Researcher: The target is a cupin domain-containing protein from Rubrobacteraceae: MRGGEREKEPEEYRFEDDGSIPNNPTLPLLVYQQAIAGSDLDSSRCKELLSGNGWGGAWVDGVFPYHHYHSNAHEVLCVIDGSASITFGGPEGETVEIEAGDVVIIPAGVGHCNKGSNSGFSVVGAYPRGQENYDLRTGEEGERPGVLENISNVAPPETDPLFGEEGPLLRRWAG

The starting binder is: QNEDFRRRFEELEEEMRESPVDTEAEYRRLARAFIDFMKEASEEAREGNDFALEMARRARRAFFRLYRRYQRRIAALQ

Structure prediction before any mutation:
């Protein structure tokens, strides 16, 4: 079947506003399965890769175990160790199993919540240039309508966090 | 101001040290306090306050220390 090397397409998830978690009405969440080679499953090398592709403000830790979102920034999570069940899109969203080597690109507004992870679970989180001072929102009533305006105004990334000037993010978020 | 963020973070860390975090109710209360602090510090950081940005990052790390401590607690009850 395969005559040459083909880029694996990411899994795509779309989430509607659930009344508490706004999600993103236009941009899909993307999951790149096993997109980071084992030799790069190291926080320093992962940060270098992301920084080289214009995604910065990096940190290393887990994913919060409550539903949260960022209204003013897109986010990439690179799983560098362990595994987790993460619910995206708010309490009624989709629970996705992710593991070391997976990369998740989360549009501004899309909820995420760690529902369970092993003790080794670790991610590198990063943001497009200009979005490193992201907010933290939990879906409370007083956040609206401001968070909706923020989400609609978040600039698209100039580059894919893994593939730079070419890659699935740029195609899938182009409309 | 920055002194206010420092004082509030120090008080929150002290509260975490003094609490045994023996129950889900205690965990949820402290976790919410760290979340609320992070929200406030993140808003101030967005206005260019680098000290508030550092406070938000410290609070994030403290939150995960609390979370892991609680996870070990509930695992031991199994």
């Amino acid at each position: 079947m395969r005559g040459g090397e083909r880029e694996k397409e990411p899994e795509e998830y779309r989430f509607e506003d659930d009344g508490s978690i706004p999600n993103n009405p236009t941009l899909p969440l993307l999951v790149y399965q096993q997109a980071i080679a084992g030799s790069d499953l190291d926080s320093s090398r992962c940060k270098e890769l992301l920084s080289g592709n214009g995604w910065g403000g990096a940190w290393v830790d887990g994913v919060f175990p409550y539903h949260h979102y960022h209204s003013n920034a897109h986010e990439v999570l690179c799983v560098i160790d362990g595994s987790a069940s993460i619910t995206f899109g708010g309490p009624e969203g989709e629970t996705v199993e992710i593991e070391a080597g997976d990369v998740v690109i989360i549009p501004a507004g899309v909820g995420h919540c760690n529902k369970g992870s092993n003790s080794g679970f670790s991610v590198v989180g990063a943001y497009p240039r200009g979005q490193e001072n992201y907010d933290l929102r939990t879906g409370e009533e007083g956040e609206r309508p401001g968070v909706l305006e923020n989400i609609s105004n978040v600039a698209p990334p100039e580059t894919d966090p893994l593939f730079g000037e070419e890659g699935p993010l740029l195609r899938r978020w182009a409309g | 101001q920055n002194e206010d963020f420092r004082r509030r973070f120090e008080e929150l860390e002290e509260e975490m040290r003094e609490s045994p975090v023996d129950t889900e109710a205690e965990y949820r209360r402290l976790a919410r306090a760290f979340i609320d602090f992070m929200k406030e510090a993140s808003e101030e950081a967005r206005e260019g306050n680098d000290f508030a940005l550092e406070m938000a990052r410290r609070a994030r790390r403290a939150f995960f220390r609390l979370y892991r401590r609680y996870q070990r607690r509930i695992a031991a009850l199994q």

Modeller: All structures and outcomes here are computed rather than measured, with each effect judged by comparing predicted interfaces.

Researcher: The first step is E to Q at position 43, in the binder's second helix, where the glutamate only grazes target R137. What happens?

Modeller: The modelled interface deteriorates, so E43 stays. Q43 makes no lasting contact with the target. The negative charge probably helps near the positive R137, even without close contact.

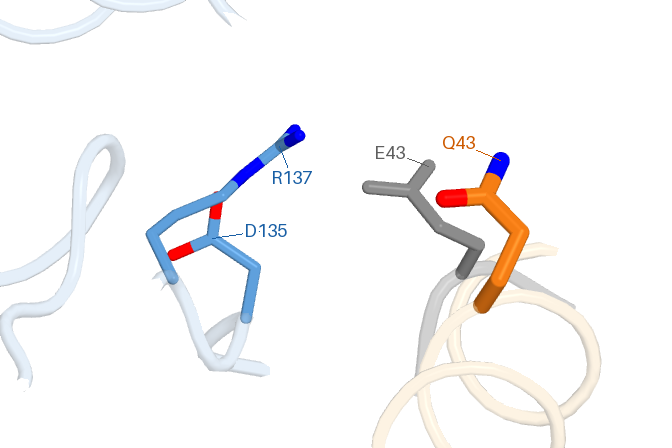
E to Q at position 43, with the old side chain gray, the new one orange, and target D135 and R137 blue. In every panel, a dashed line is a polar contact in that particular model; the text follows the consensus of the predictions, so the two can differ.

Researcher: What about L to H at position 53, in the third helix? The leucine brushes target N133.

Modeller: This is expected to be a stronger binder, and it becomes the working design. H53 hydrogen-bonds to N133, and binder R57 gains a hydrogen bond to the backbone of target A58. Histidine offers the asparagine a polar partner, which leucine cannot, and that may explain the gain.

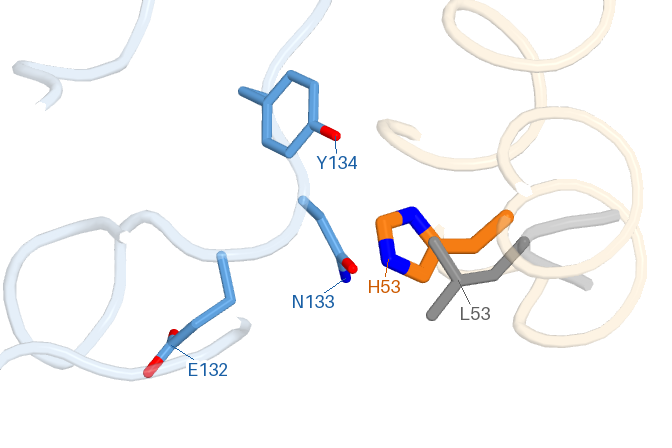
L to H at position 53, with target E132, N133 and Y134.

Researcher: Next is K to M at position 39, in the second helix. The lysine rests against target L136, hydrogen-bonds to T138 and forms a salt bridge with E140.

Modeller: The prediction is a much weaker binder, so K39 is kept. The variant cannot be placed reliably on the target, leaving its contacts unknown. Methionine is similarly long but lacks the charged amino group, which suggests that lysine's polar interactions help anchor the binder to this loop.

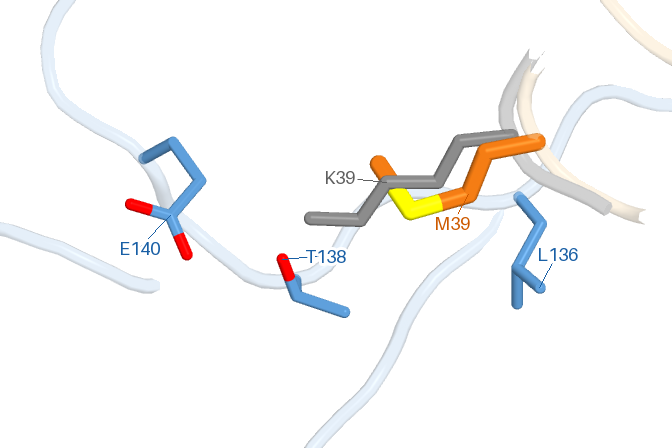
K to M at position 39, with target L136, T138 and E140.

Researcher: And R to S at position 46, further along that helix? The arginine lies against target D135, close to the like charge of target R137.

Modeller: The modelled interface improves greatly, and S46 joins the working design. The serine only skims target N72, N133 and D135. Binder S42 gains a hydrogen bond to the backbone of target L136, while binder H53 loses its bond to N133. Since serine touches so little, the benefit probably comes from removing a bulky positive side chain beside R137.

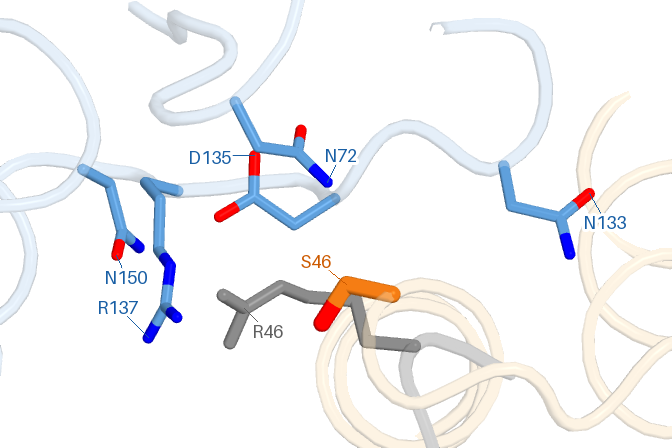
R to S at position 46, with target N72, N133, D135 and R137.

Researcher: How does I to F at position 35 fare? This second-helix isoleucine sits against target Y66.

Modeller: It improves the modelled interface and is carried forward. F35 reaches target F64, Y66, L136 and T138. Binder R32, M38 and E43 gain packing against target Y66, L136 and R137, respectively. Binder S42 loses its backbone bond, and binder Y67 leaves target P65. The larger aromatic side chain seems to fill this mostly hydrophobic patch more completely.

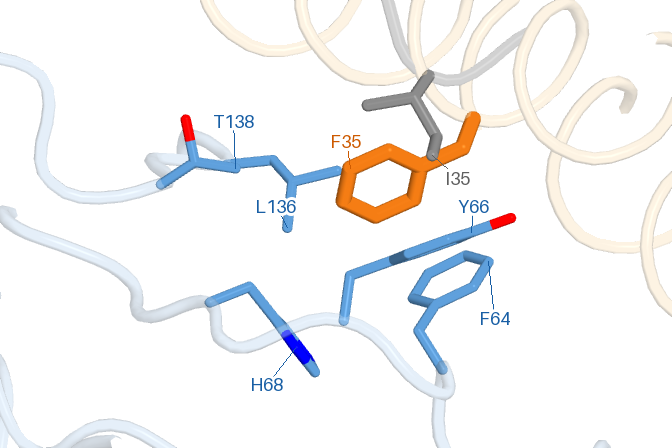
I to F at position 35, with target F64, Y66, H68, L136 and T138.

Researcher: Take R to Q at position 58, in the third helix. The arginine has no persistent target contact.

Modeller: Predicted binding is about the same, and the working design keeps R58. Glutamine does not engage the target either, so the charge here appears to matter little.

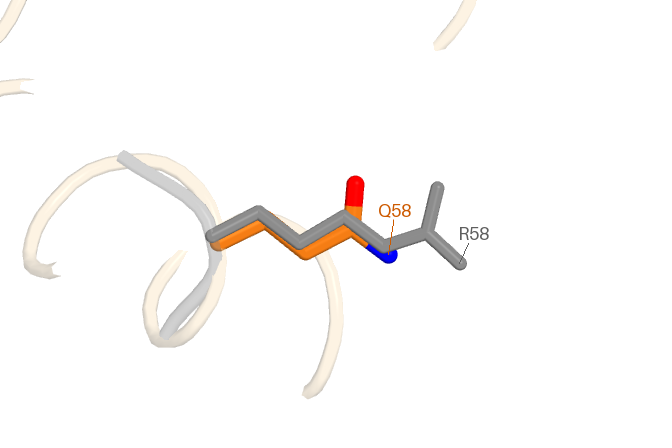
R to Q at position 58, with no target residue near enough to draw.

Researcher: What follows from S to A at position 42, in the second helix? The serine nestles against target D135 and L136.

Modeller: The modelled interface holds roughly level, so S42 remains. Alanine still meets D135, though not L136. The serine hydroxyl is apparently dispensable.

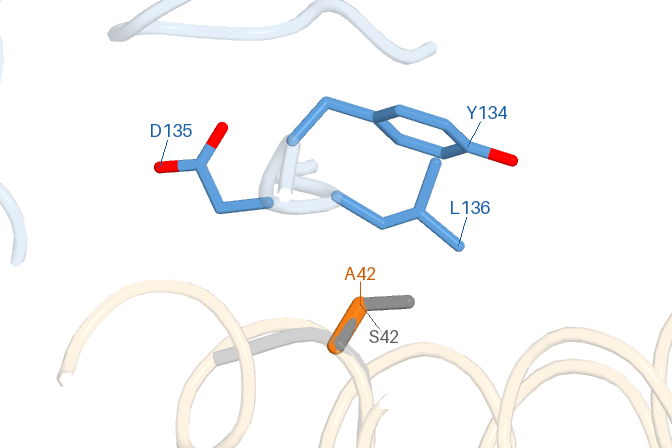
S to A at position 42, with target Y134, D135 and L136.

Researcher: The next replacement is R to F at position 60, in the third helix. The arginine lies along target W59, D61 and F64 and hydrogen-bonds to Y134.

Modeller: A weaker binder is expected, and R60 stays. Phenylalanine packs against the same residues but cannot make the bond to Y134. Binder S42 trades packing on target L136 for a bond to its backbone, and binder R57 loses a bond to the backbone of target G57. Although the site is aromatic, arginine probably suits it by combining packing, hydrogen bonding and a positive charge near D61.

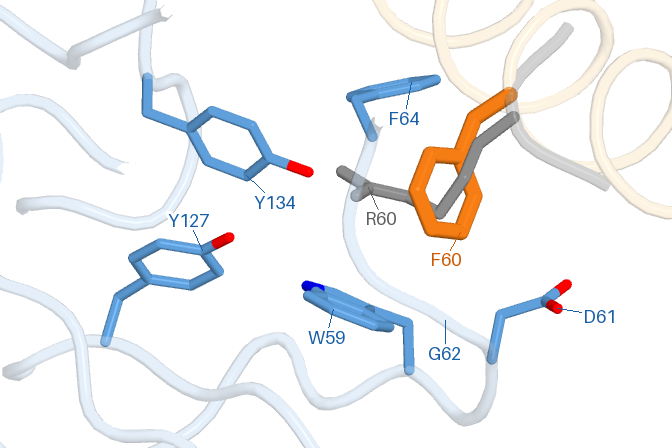
R to F at position 60, with target W59, D61, F64 and Y134.

Researcher: And A to L at position 41? That second-helix alanine makes no stable contact with the target.

Modeller: The modelled interface deteriorates, so A41 is retained. Leucine finds no target partner either, and binder M38 loses its packing against target L136. The added bulk might disturb the binder's own packing, but the contacts do not establish a cause.

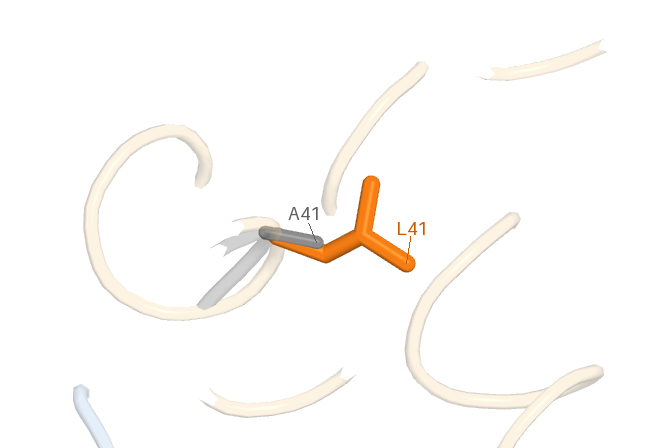
A to L at position 41, with no target residue close enough to show.

Researcher: What about A to S at position 45, in the same helix, where alanine lightly touches target N133?

Modeller: There is little change in predicted binding, and A45 stays. Serine touches N133 just as lightly, while binder H53 stops packing against it. The added hydroxyl seems to find nothing useful to do.

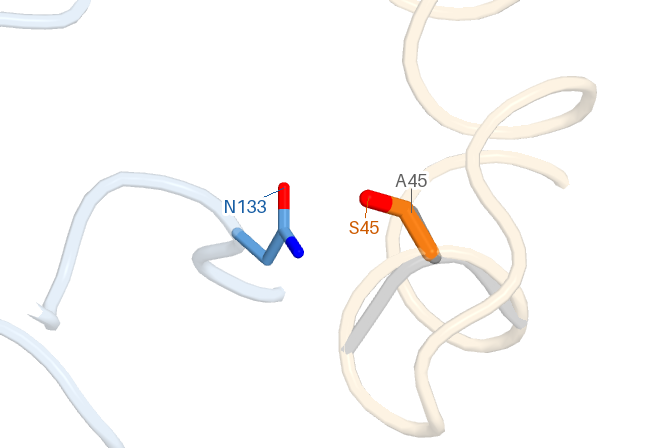
A to S at position 45, with target N133.

Researcher: Now L to Q at position 77, at the end of the third helix. The leucine has no regular partner on the target.

Modeller: The modelled interface is essentially unchanged, and the working design keeps L77. Glutamine also stays clear of the target, so this position is probably too remote to contribute.

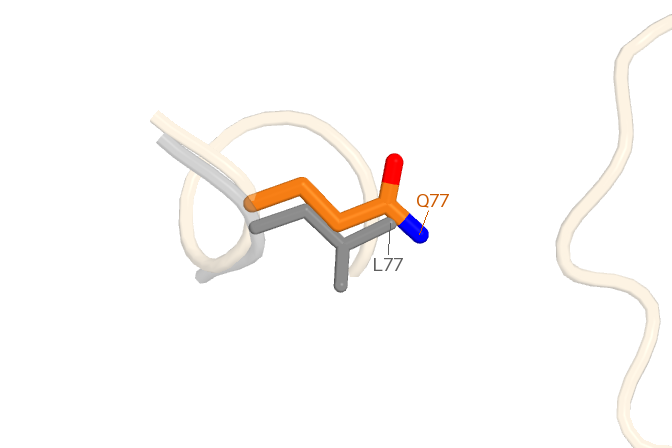
L to Q at position 77, with no target residue within drawing range.

Researcher: The next step is M to S at position 38, in the second helix. The methionine presses against target F64 and L136.

Modeller: The variant is expected to bind about as well, and M38 remains. Serine scarcely reaches either residue, and binder K39 loses its hydrogen bond to target T138. The contacts do not explain why these losses cost so little.

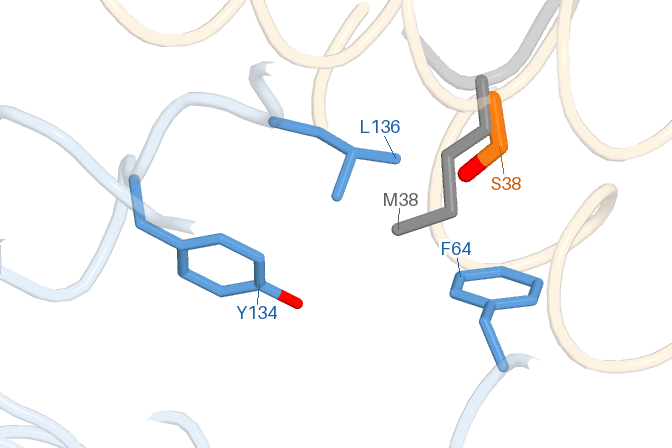
M to S at position 38, with target F64, Y134 and L136.

Researcher: What does F to V at position 35 do? The phenylalanine spans target F64, Y66, L136 and T138.

Modeller: The modelled interface deteriorates, so F35 stays. Valine reaches only Y66. Binder R32, E43 and S46 lose packing, although binder S42 and D50 gain hydrogen bonds and binder Y67 returns to target P65. Both valine and the earlier isoleucine seem too short to bridge the target loops as the ring does.

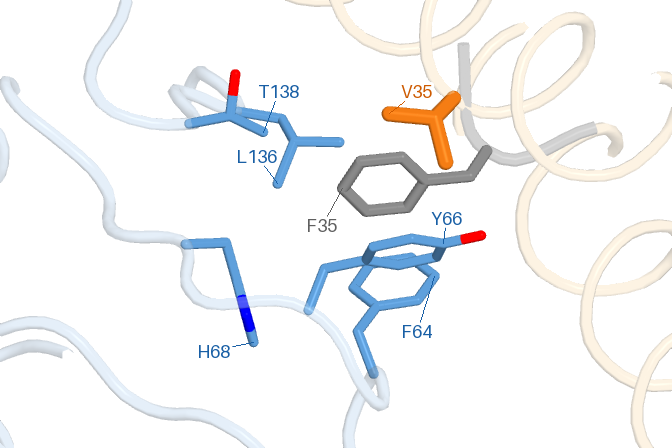
F to V at position 35, with target F64, Y66, L136 and T138.

Researcher: Consider F to M at position 63, in the third helix. This ring sits on target F64, P65 and Y66.

Modeller: That is expected to be a far weaker binder, and F63 is kept. Methionine holds only target F64. Binder S42 and E43 lose packing against target L136 and R137, and binder R57 loses its bond to the backbone of target G57. A flexible chain probably cannot match a flat ring against proline and tyrosine.

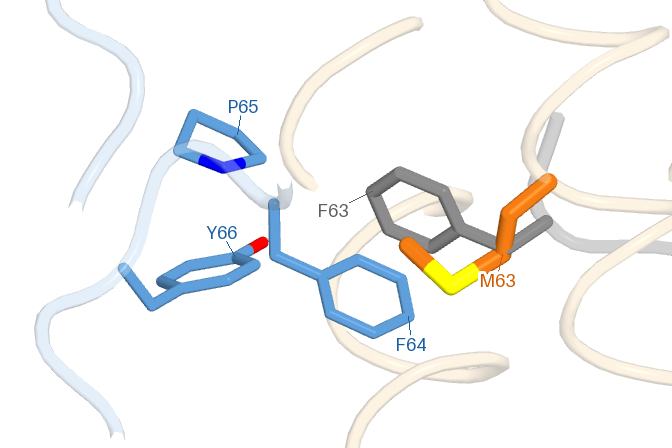
F to M at position 63, with target F64, P65 and Y66.

Researcher: And F to I at position 63, starting from the same contacts with target F64, P65 and Y66?

Modeller: The modelled interface deteriorates sharply, leaving the working design as it is. Isoleucine also touches only target F64. Binder R57 again loses its bond to target G57, and binder H53 loses the bond to target N133 that it has regained in the working design. With both a flexible and a branched replacement falling short, ring shape appears to matter beyond hydrophobicity.

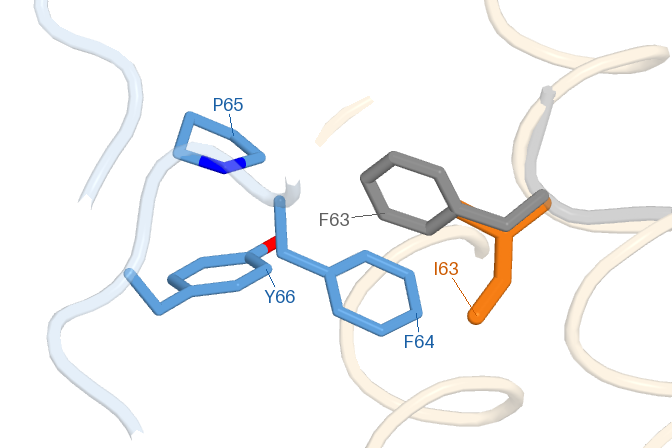
F to I at position 63, with target F64, P65 and Y66.

Researcher: Which design comes out best overall?

Modeller: The one combining L to H at position 53, R to S at position 46 and I to F at position 35. It is expected to be a much stronger binder than the start, and its interface is predicted with confidence.

Its sequence is: QNEDFRRRFEELEEEMRESPVDTEAEYRRLARAFFDFMKEASEEASEGNDFAHEMARRARRAFFRLYRRYQRRIAALQ

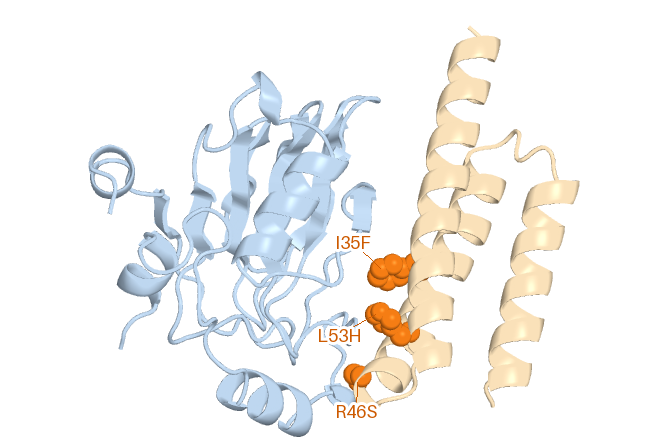
The final complex, with the target pale blue, the binder pale orange and the side chains that differ from the start as orange spheres.

Researcher: What does this target want from a binder?

Modeller: The predictions favor aromatic rings at binder positions 35 and 63, against the target loop carrying F64, P65 and Y66. They also favor long, positive side chains that both pack and make polar bonds: binder K39 by target T138 and E140, and binder R60 by target W59, D61 and Y134. Near target R137, they prefer an acid at position 43 and a small neutral residue at 46, while a hydrogen-bonding residue at 53 suits target N133. Binder F64 covers target D61 through F64, and binder R68 forms a salt bridge with D61, but no step tests either.

The predictions argue against non-aromatic replacements at 35 and 63, hydrophobic ones at 39 and 60, arginine at 46, and added bulk at 41, even though that position makes no lasting contact with the target.